Reading a minibinder's interface with a class D sortase

The surface our binder covers is a patch of strands and loops on a class D sortase from Eubacteriales, where tyrosines and other greasy side chains lie among charged ones. The starting design, a 66-residue helical minibinder, also reaches the target's N-terminal stretch. Every structure and binding outcome here comes from computation, not from measurement.

The target: MSSSKSTLQEEIALQLAAALDTARIARDTPAETPLPEPTSISLSEISVPAHGEKFGTISSARLGLNLSLIYGDTNAILKQGAGMYEGSKLPGSAGQTIICAHNTAKYFGPLEHAEIGDILHIQTSYAEYDYEIAETKVASMYDTSTYDLNTTEETLILYTCYPFYGAPGKKDRLFIYAKRIAGPSLMS

The starting binder: QRYFFSNETEEFAELLRRLLRSGAGEEALDNLYNQFFRDDDDDDDDDNGYESEELFFRLIHLFFNQ

The two are predicted to dock like this:
Amino acid sequence: MSSSKSTLQEEIALQLAAALDTARIARDTPAETPLPEPTSISLSEISVPAHGEKFGTISSARLGLNLSLIYGDTNAILKQGAGMYEGSKLPGSAGQTIICAHNTAKYFGPLEHAEIGDILHIQTSYAEYDYEIAETKVASMYDTSTYDLNTTEETLILYTCYPFYGAPGKKDRLFIYAKRIAGPSLMS
Amino acid sequence: QRYFFSNETEEFAELLRRLLRSGAGEEALDNLYNQFFRDDDDDDDDDNGYESEELFFRLIHLFFNQ
């Protein structure tokens, strides 16, 4: 075993950062020529958020959810609001948008009461979106089927620690899967 | 996308890849997690830090999707 667990964790974090950079490069793959859409926006026409930049809000009136949406999901970022996994796609894009936050009342605790059909509103610096929850599930952090960075199927994924109460070190997550029902496609 | 590690981290990466290829259950992955991350709470000394559970969660997906 390594004599320095912080060294191992640092190297793993560097490998994760390298993977995130590769995912950003892959997102710049030229898109097929789209059919004309009355409500689409070109990715080249927006300013992609920087790491740690608040670029919107995520809310639900029914759930009492209202959080800053920040680009990145490090511990420092999650102290400020909901964080978007940088390896995932911006709202409106083909592929998965993955957002997480702590599971307490200030953050994603209200998701405890999320139901299929609930509406999530995401305001971004470039557009506003509504998503309808289509699935909720609890899965272990070891479950490799909970998201897929290689899919082109658009899905909003929210997740947080589960259960909502009890000792720290929780290994389960609540996942919320939602589909865009309003707002423009973000085309690359 | 395949990533390469230093010598000690390469041992961890090799073990994780073998477990994932074999379809290992949660107990085996939990044992690997505890072997390399046990006794650490997430050490948040900088802005890029992650809790240990989240780092392992990300790694599992990263390696599975390679």
């Amino acid at each position: 075993m390594s004599s320095s667990k912080s060294t191992l964790q640092e190297e793993i974090a560097l490998q994760l950062a390298a993977a995130l950079d590769t995912a950003r490069i892959a997102r710049d793959t030229p898109a097929e020529t789209p059919l004309p859409e009355p409500t689409s926006i070109s990715l080249s026409e927006i300013s992609v958020p920087a790491h740690g930049e608040k670029f919107g809000t995520i809310s639900s009136a029914r759930l009492g959810l209202n959080l800053s949406l920040i680009y990145g999901d490090t511990n420092a970022i999650l102290k400020q609001g909901a964080g978007m996994y940088e390896g995932s796609k911006l709202p409106g894009s083909a592929g998965q948008t993955i957002i997480c936050a702590h599971n307490t009342a200030k953050y994603f605790g209200p998701l405890e009461h999320a139901e299929i059909g609930d509406i999530l509103h995401i305001q971004t610096s470039y557009a506003e979106y509504d998503y309808e929850i289509a699935e909720t599930k609890v899965a272990s952090m070891y479950d490799t089927s909970t998201y897929d960075l290689n899919t082109t199927e658009e899905t909003l994924i929210l997740y947080t620690c589960y259960p909502f109460y009890g000792a720290p070190g929780k290994k389960d997550r609540l996942f919320i899967y939602a589909k865009r029902i309003a707002g423009p496609s973000l085309m690359s | 996308q395949r990533y390469f590690f230093s010598n000690e981290t390469e041992e961890f990466a090799e073990l994780l890849r073998r477990l994932l290829r074999s379809g290992a259950g949660e107990e085996a992955l939990d044992n690997l997690y505890n072997q390399f991350f046990r006794d650490d709470d997430d050490d948040d000394d900088d802005d890029n830090g992650y809790e240990s559970e989240e780092l392992f969660f990300r790694l599992i997906h990263l390696f599975f999707n390679q």

Substitutions are always in the binder, and each variant is built on and compared with the current lead, initially this starting design.

1. D30, in the binder's second helix, hydrogen-bonds to and rests on the target's Y142, and forms a salt bridge with its K171. Would we regret ordering D30E? Probably, since predicted binding gets worse. No reliable pose emerges, but the charge is unchanged, so the extra length may fit poorly in this setting.

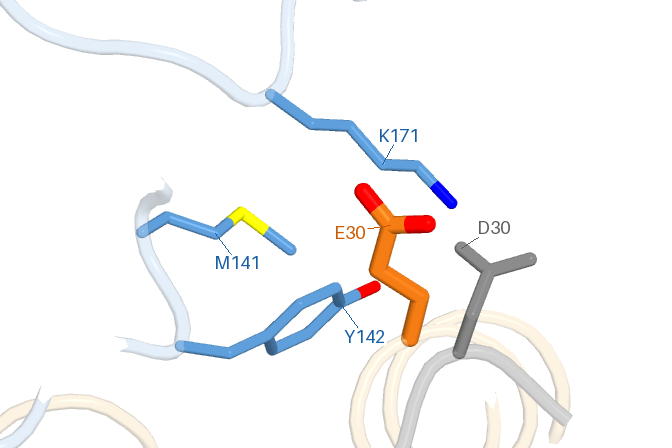
D30E laid onto the earlier pose near M141, Y142 and K171, with the old side chain gray, the new one orange and target residues blue. Here and below, any dashes link polar atoms that lie close in one sampled model; the text follows the consensus of the predictions, so the two can differ.

2. Now take E26D, R38F and R58E together. E26 hydrogen-bonds to the target's S140 and lies against Y142; loop residue R38 makes a backbone hydrogen bond to the target's K5; R58, in the third helix, pairs with the target's D73, hydrogen-bonds to Y147 and Y159, and touches L16 and Y85. Would this variant lose grip? Yes, its predicted grip loosens, and its placement is uncertain. An acid facing D73 is a plausible culprit, though no substitution is isolated.

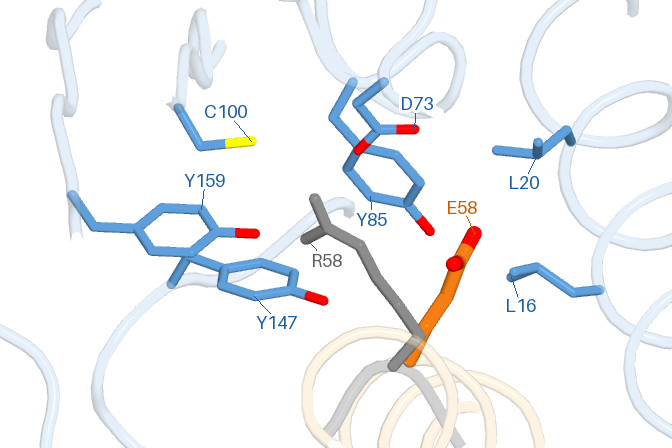
R58E laid onto the earlier pose near target residues D73, Y85, Y147 and Y159.

3. E26Q keeps the length of the side chain that meets the target's S140 and Y142 but removes its charge. Does the binder become less sticky? Yes, less sticky by prediction, with no dependable pose. Perhaps S140 prefers a charged hydrogen-bond acceptor.

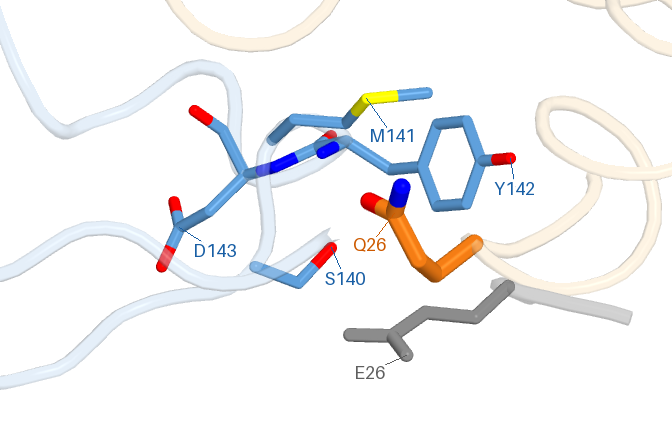
E26Q laid onto the earlier pose beside target residues S140 and Y142.

4. E53, in the third helix, leans on the target's M141. Is E53Q an order we would regret? No, it improves predicted binding and becomes the current lead. Q53 keeps M141 and adds a hydrogen bond to the target's R173, so a neutral amide seems to suit this partly greasy spot. Other contacts shift too: the binder's Y50 gains the target's C161 but loses L16 and its hydrogen bond to D73.

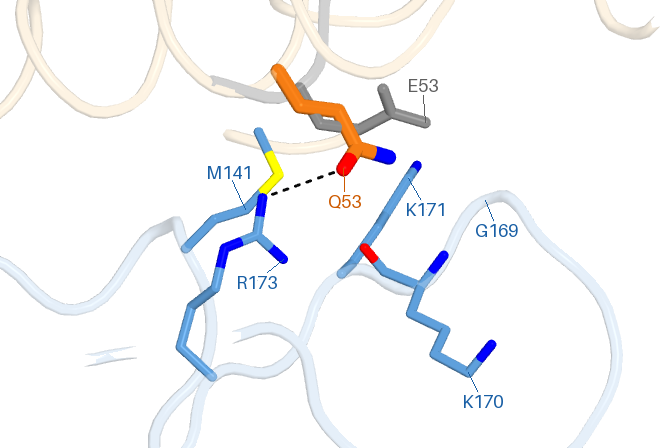
E53Q with target residues M141, K171 and R173.

5. Consider N34D, I60F and H61R. N34 only grazes the target's K5 and K171, I60 rests on its Y142, and H61 lies against its T144 and Y147 while hydrogen-bonding to T146 and the D143 backbone. Would the grip slip? Yes, the predicted loss is large, and the binder has no clear placement. Larger side chains at 60 and 61 may crowd this loop, but we cannot apportion blame.

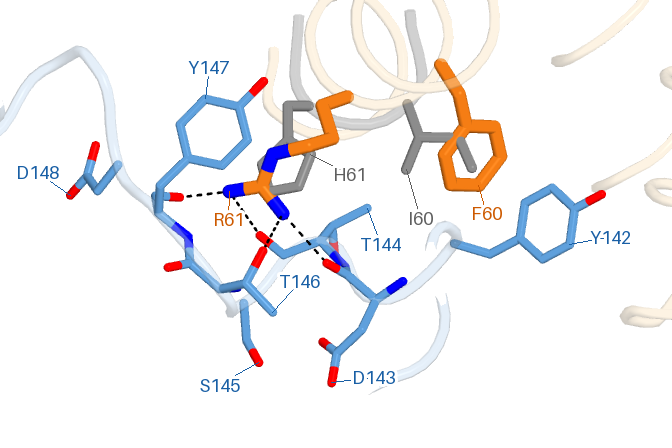
H61R and I60F along the target loop from Y142 to D148.

6. In the current lead, E26 simply rests on the target's Y142. Does E26Q make this binder less sticky? Yes, far less in the prediction, which finds no settled pose. This lead shows no S140 hydrogen bond to lose, so the contacts do not explain the drop.

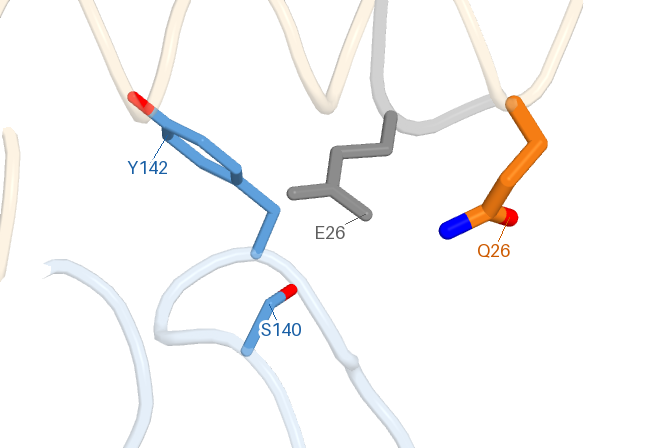
E26Q laid onto the earlier pose near the target's S140 and Y142.

7. Next come D30E, Y50F and F64K. D30 still engages the target's Y142 and K171; in the third helix, Y50 sits against the target's L78 and C161, and F64 against its T144. Would we be sorry to order this? No, predicted binding improves, and all three enter the current lead. E30 holds only Y142, F50 keeps its greasy partners without a hydroxyl, and K64 adds a hydrogen bond to T144. The changes at 50 and 64 may offset a cost at 30, but none can be credited separately.

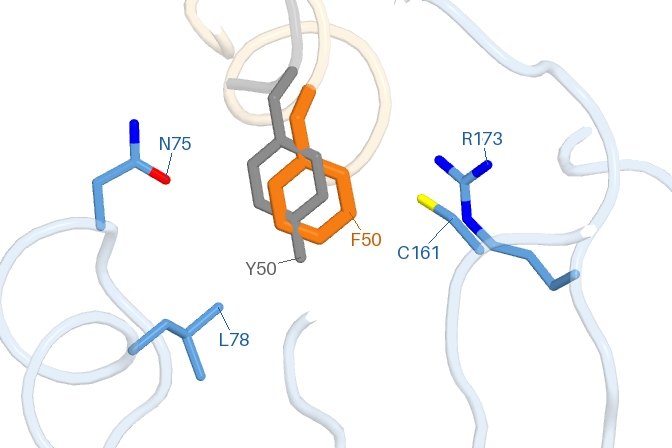
Y50F among target residues N75, L78, C161 and R173.

8. What about L29E, L62F and K64E? L29, in the second helix, rests on the target's Y142, L62 just brushes its Y85 and L149, and K64 hydrogen-bonds to its T144. Would the binder lose its hold? Yes, the modelled hold weakens greatly, with no trustworthy pose. A charge pressed against Y142 could be costly, as could the added bulk at 62 or the reversed charge at 64.

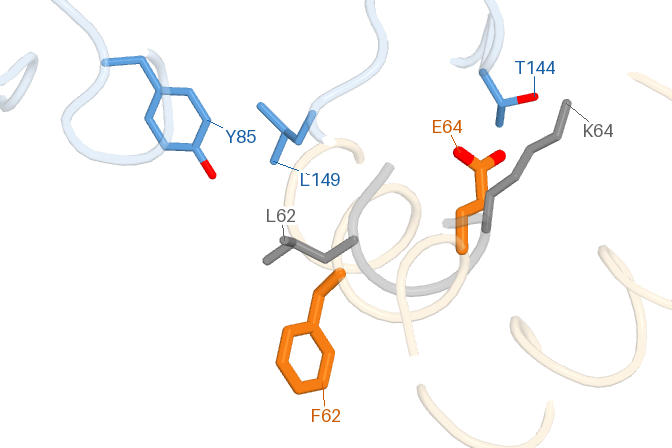
K64E and L62F laid onto the earlier pose near the target's Y85, T144 and L149.

9. Try E26Q, L29E and R58S. E26 and L29 share the target's Y142, with E26 also bonding to S140, while R58 reaches the target's D73, Y85, Y147 and Y159. Is the result less sticky? Yes, much less by computation, and its position is unresolved. Serine is presumably too short to replace arginine, although E26Q alone could account for the drop.

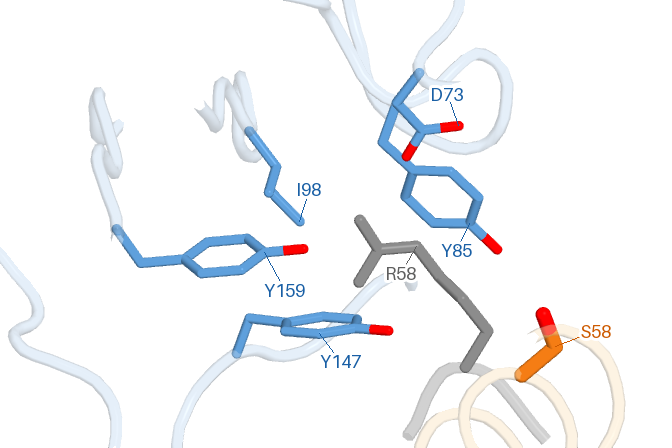
R58S laid onto the earlier pose near target residues D73, Y85, Y147 and Y159.

10. N65, at the end of the third helix, makes a backbone hydrogen bond to the target's N150. Would ordering N65A be a cause for regret? No, computed binding improves, and this becomes the current lead. A65 keeps that bond, which needs no side chain, and settles against the target's L149. A small, nonpolar, helix-friendly residue likely suits a leucine neighbour.

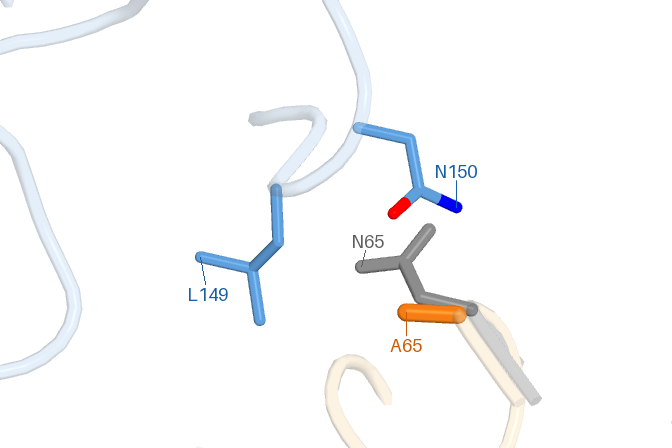
N65A beside the target's L149 and N150, with the old binder laid onto the new pose.

11. I60 lies against the target's Y142 and T144. If I60M were made, would it lose grip? No, its predicted grip tightens, and it takes over as the current lead. M60 touches the same residues, so the contacts give no clear explanation; a flexible, unbranched chain may simply fit better. Meanwhile the binder's T9, F12 and F36 lose contacts with the target's N-terminal stretch.

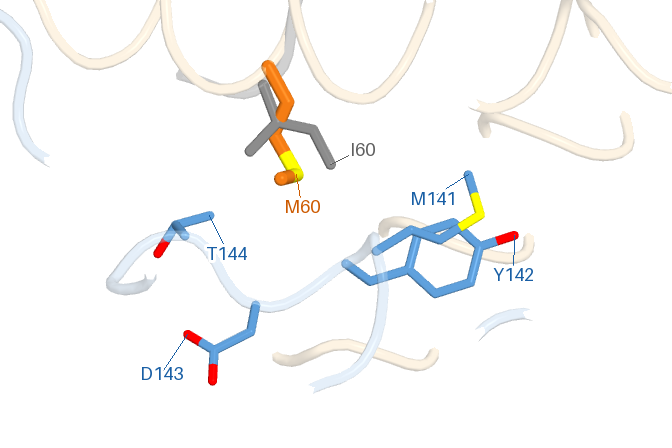
I60M next to target residues Y142 and T144.

12. E54, in the third helix, rests on and hydrogen-bonds to the target's Y159, and forms a salt bridge with its R173. Does E54Q leave the binder less sticky? Yes, the predicted fall is steep, and no firm pose remains. Glutamine has nearly the same shape, which points to the charge as what matters.

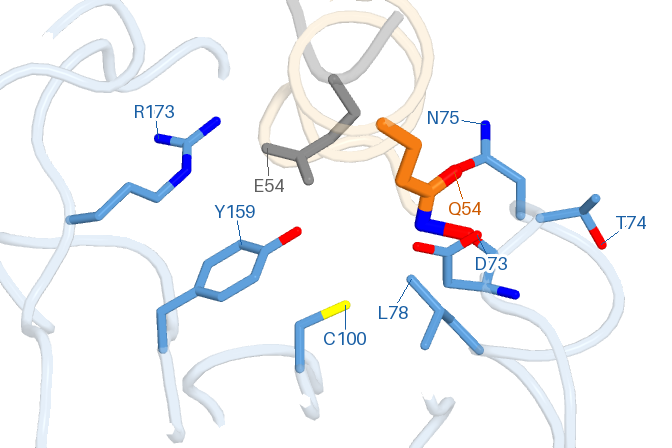
E54Q with target residues D73, Y159 and R173.

13. E54Y puts an aromatic ring in place of that same partner of the target's Y159 and R173. Would we regret this order? Probably; predicted binding is far worse, and the binder cannot be placed with assurance. Tyrosine can hydrogen-bond but, like glutamine, offers no salt bridge, again suggesting that an acid is needed.

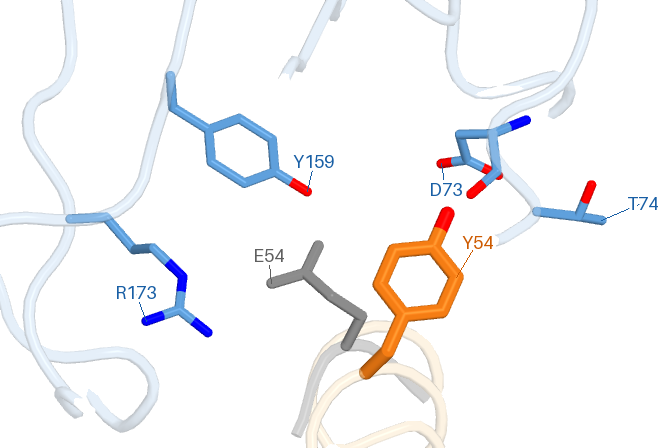
E54Y laid onto the earlier pose near target residues D73, Y159 and R173.

14. Now combine E26Q, D46E and R58H. E26 meets the target's S140 and Y142, loop residue D46 has no lasting partner, and R58 engages the target's D73, Y85 and Y159. Would the grip loosen? Yes, sharply in the model, which leaves the pose in doubt. Histidine, shorter and mostly neutral, probably cannot replace the salt bridge, but E26Q clouds that reading.

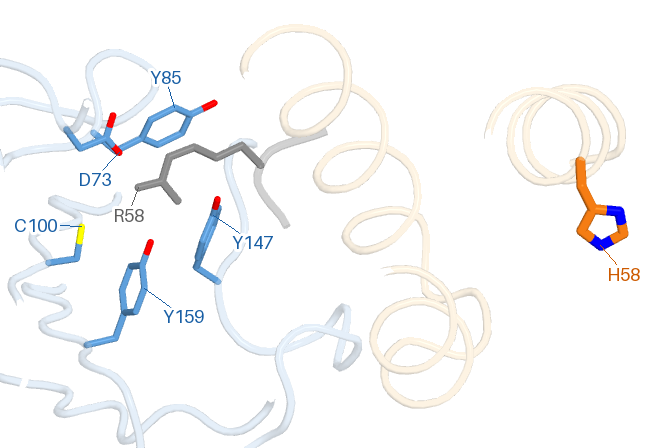
R58H laid onto the earlier pose near target residues D73, Y85 and Y159.

15. The binder's F5, in its opening loop, no longer touches the target consistently. Does F5L make the binder less sticky? No, it is predicted to be about equally sticky, and the current lead stays. L5 finds no regular partner either, which likely explains the indifference, though the binder's R58 loses its hydrogen bond to the target's Y159.

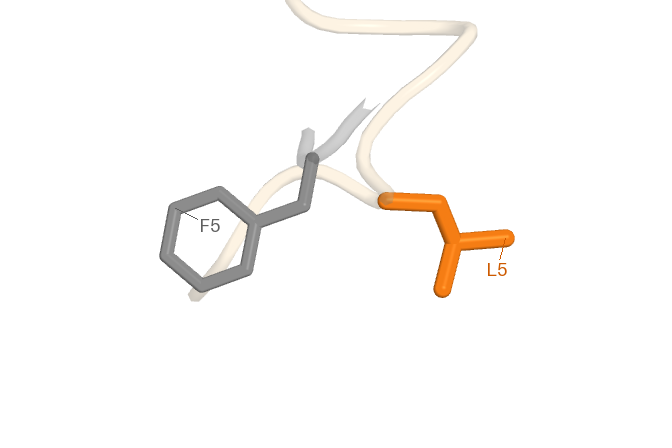
F5L, with no target residue close enough to be drawn.

16. Here E26 bonds to the target's S140 and rests on Y142, but also sits near its negative D143. Is E26Q worth regretting on this lead? Probably, as predicted binding is far worse, without a credible pose. Removing a like charge might have helped, yet glutamine fares poorly on each lead tried. The carboxylate seems to matter for reasons the contacts do not fully reveal.

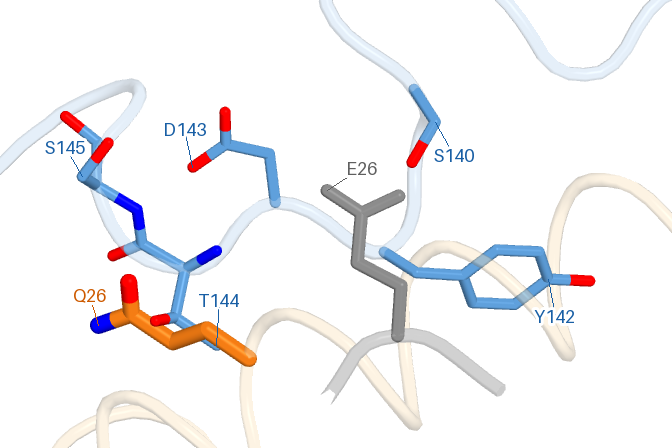
E26Q laid onto the earlier pose near target residues S140, Y142 and D143.

17. E26Q, E54Q and R58H together alter the side chains that meet the target's S140, R173 and D73, respectively. Would this variant let go more readily? Yes, its expected grip is far looser, and no convincing pose appears. Both glutamine substitutions are already costly alone, so we learn little about histidine.

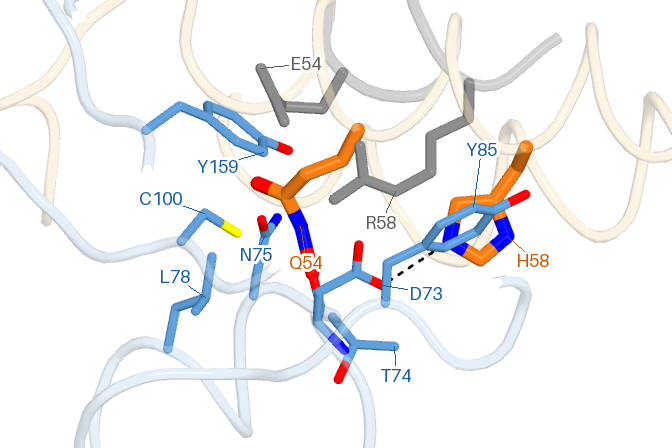
R58H and E54Q with target residues D73, Y85 and Y159.

18. R58 forms a salt bridge with the target's D73, leans on Y85 and hydrogen-bonds to Y159. With R58Q alone, does the binder become less sticky? Yes, far less by prediction, and its placement is unreliable. Since glutamate, serine and histidine also appear here only in poorer variants, arginine's reach and positive charge both seem important.

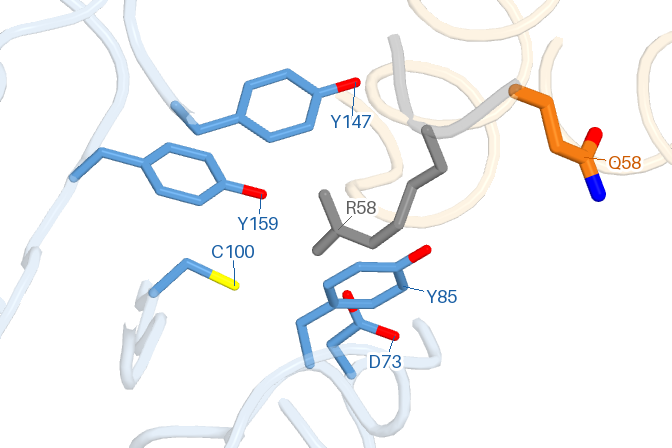
R58Q with target residues D73, Y85, Y147 and Y159.

The best design overall is variant 11, which carries D30E, Y50F, E53Q, I60M, F64K and N65A. Its predicted binding is far better than the starting design's, and its interface is modelled with confidence.

Its sequence: QRYFFSNETEEFAELLRRLLRSGAGEEALENLYNQFFRDDDDDDDDDNGFESQELFFRLMHLFKAQ

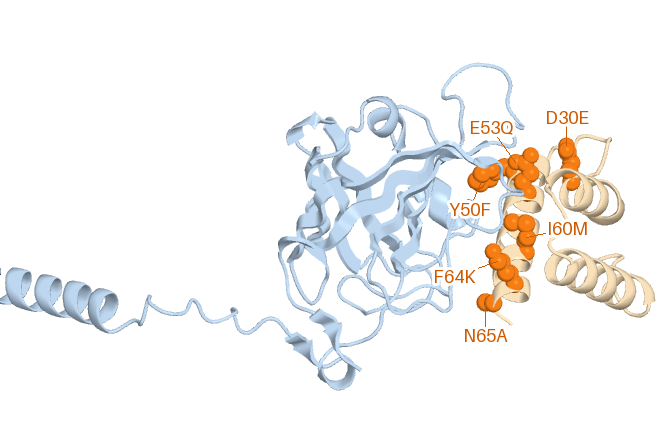
The final complex, with the target pale blue, the binder pale orange and side chains that differ from the start as orange spheres.

So what does this target want? The predictions favor an interface carried by the binder's second and third helices, with little reliance on the target's N-terminal stretch. They most clearly favor three charged side chains: glutamate at 54 for the target's R173 and Y159, arginine at 58 for its D73, and glutamate at 26 beside its S140 and Y142.

Around these, single substitutions favor a neutral amide at 53, flexible methionine at 60 and small alanine at 65. The modelled interface also has the binder's L29, Y33 and F56 covering the target's Y142, F57 against its M141, Y147, Y159 and F175, and H61 bonded to its T146, though none is tested alone. E30, F50 and K64 are supported only as a group.

The predictions argue against removing the charge at 26, 54 or 58, even with a similarly shaped residue. More tentatively, since these appear only in combinations, they discourage acids at 29 and 64 and bulkier replacements at 60 to 62.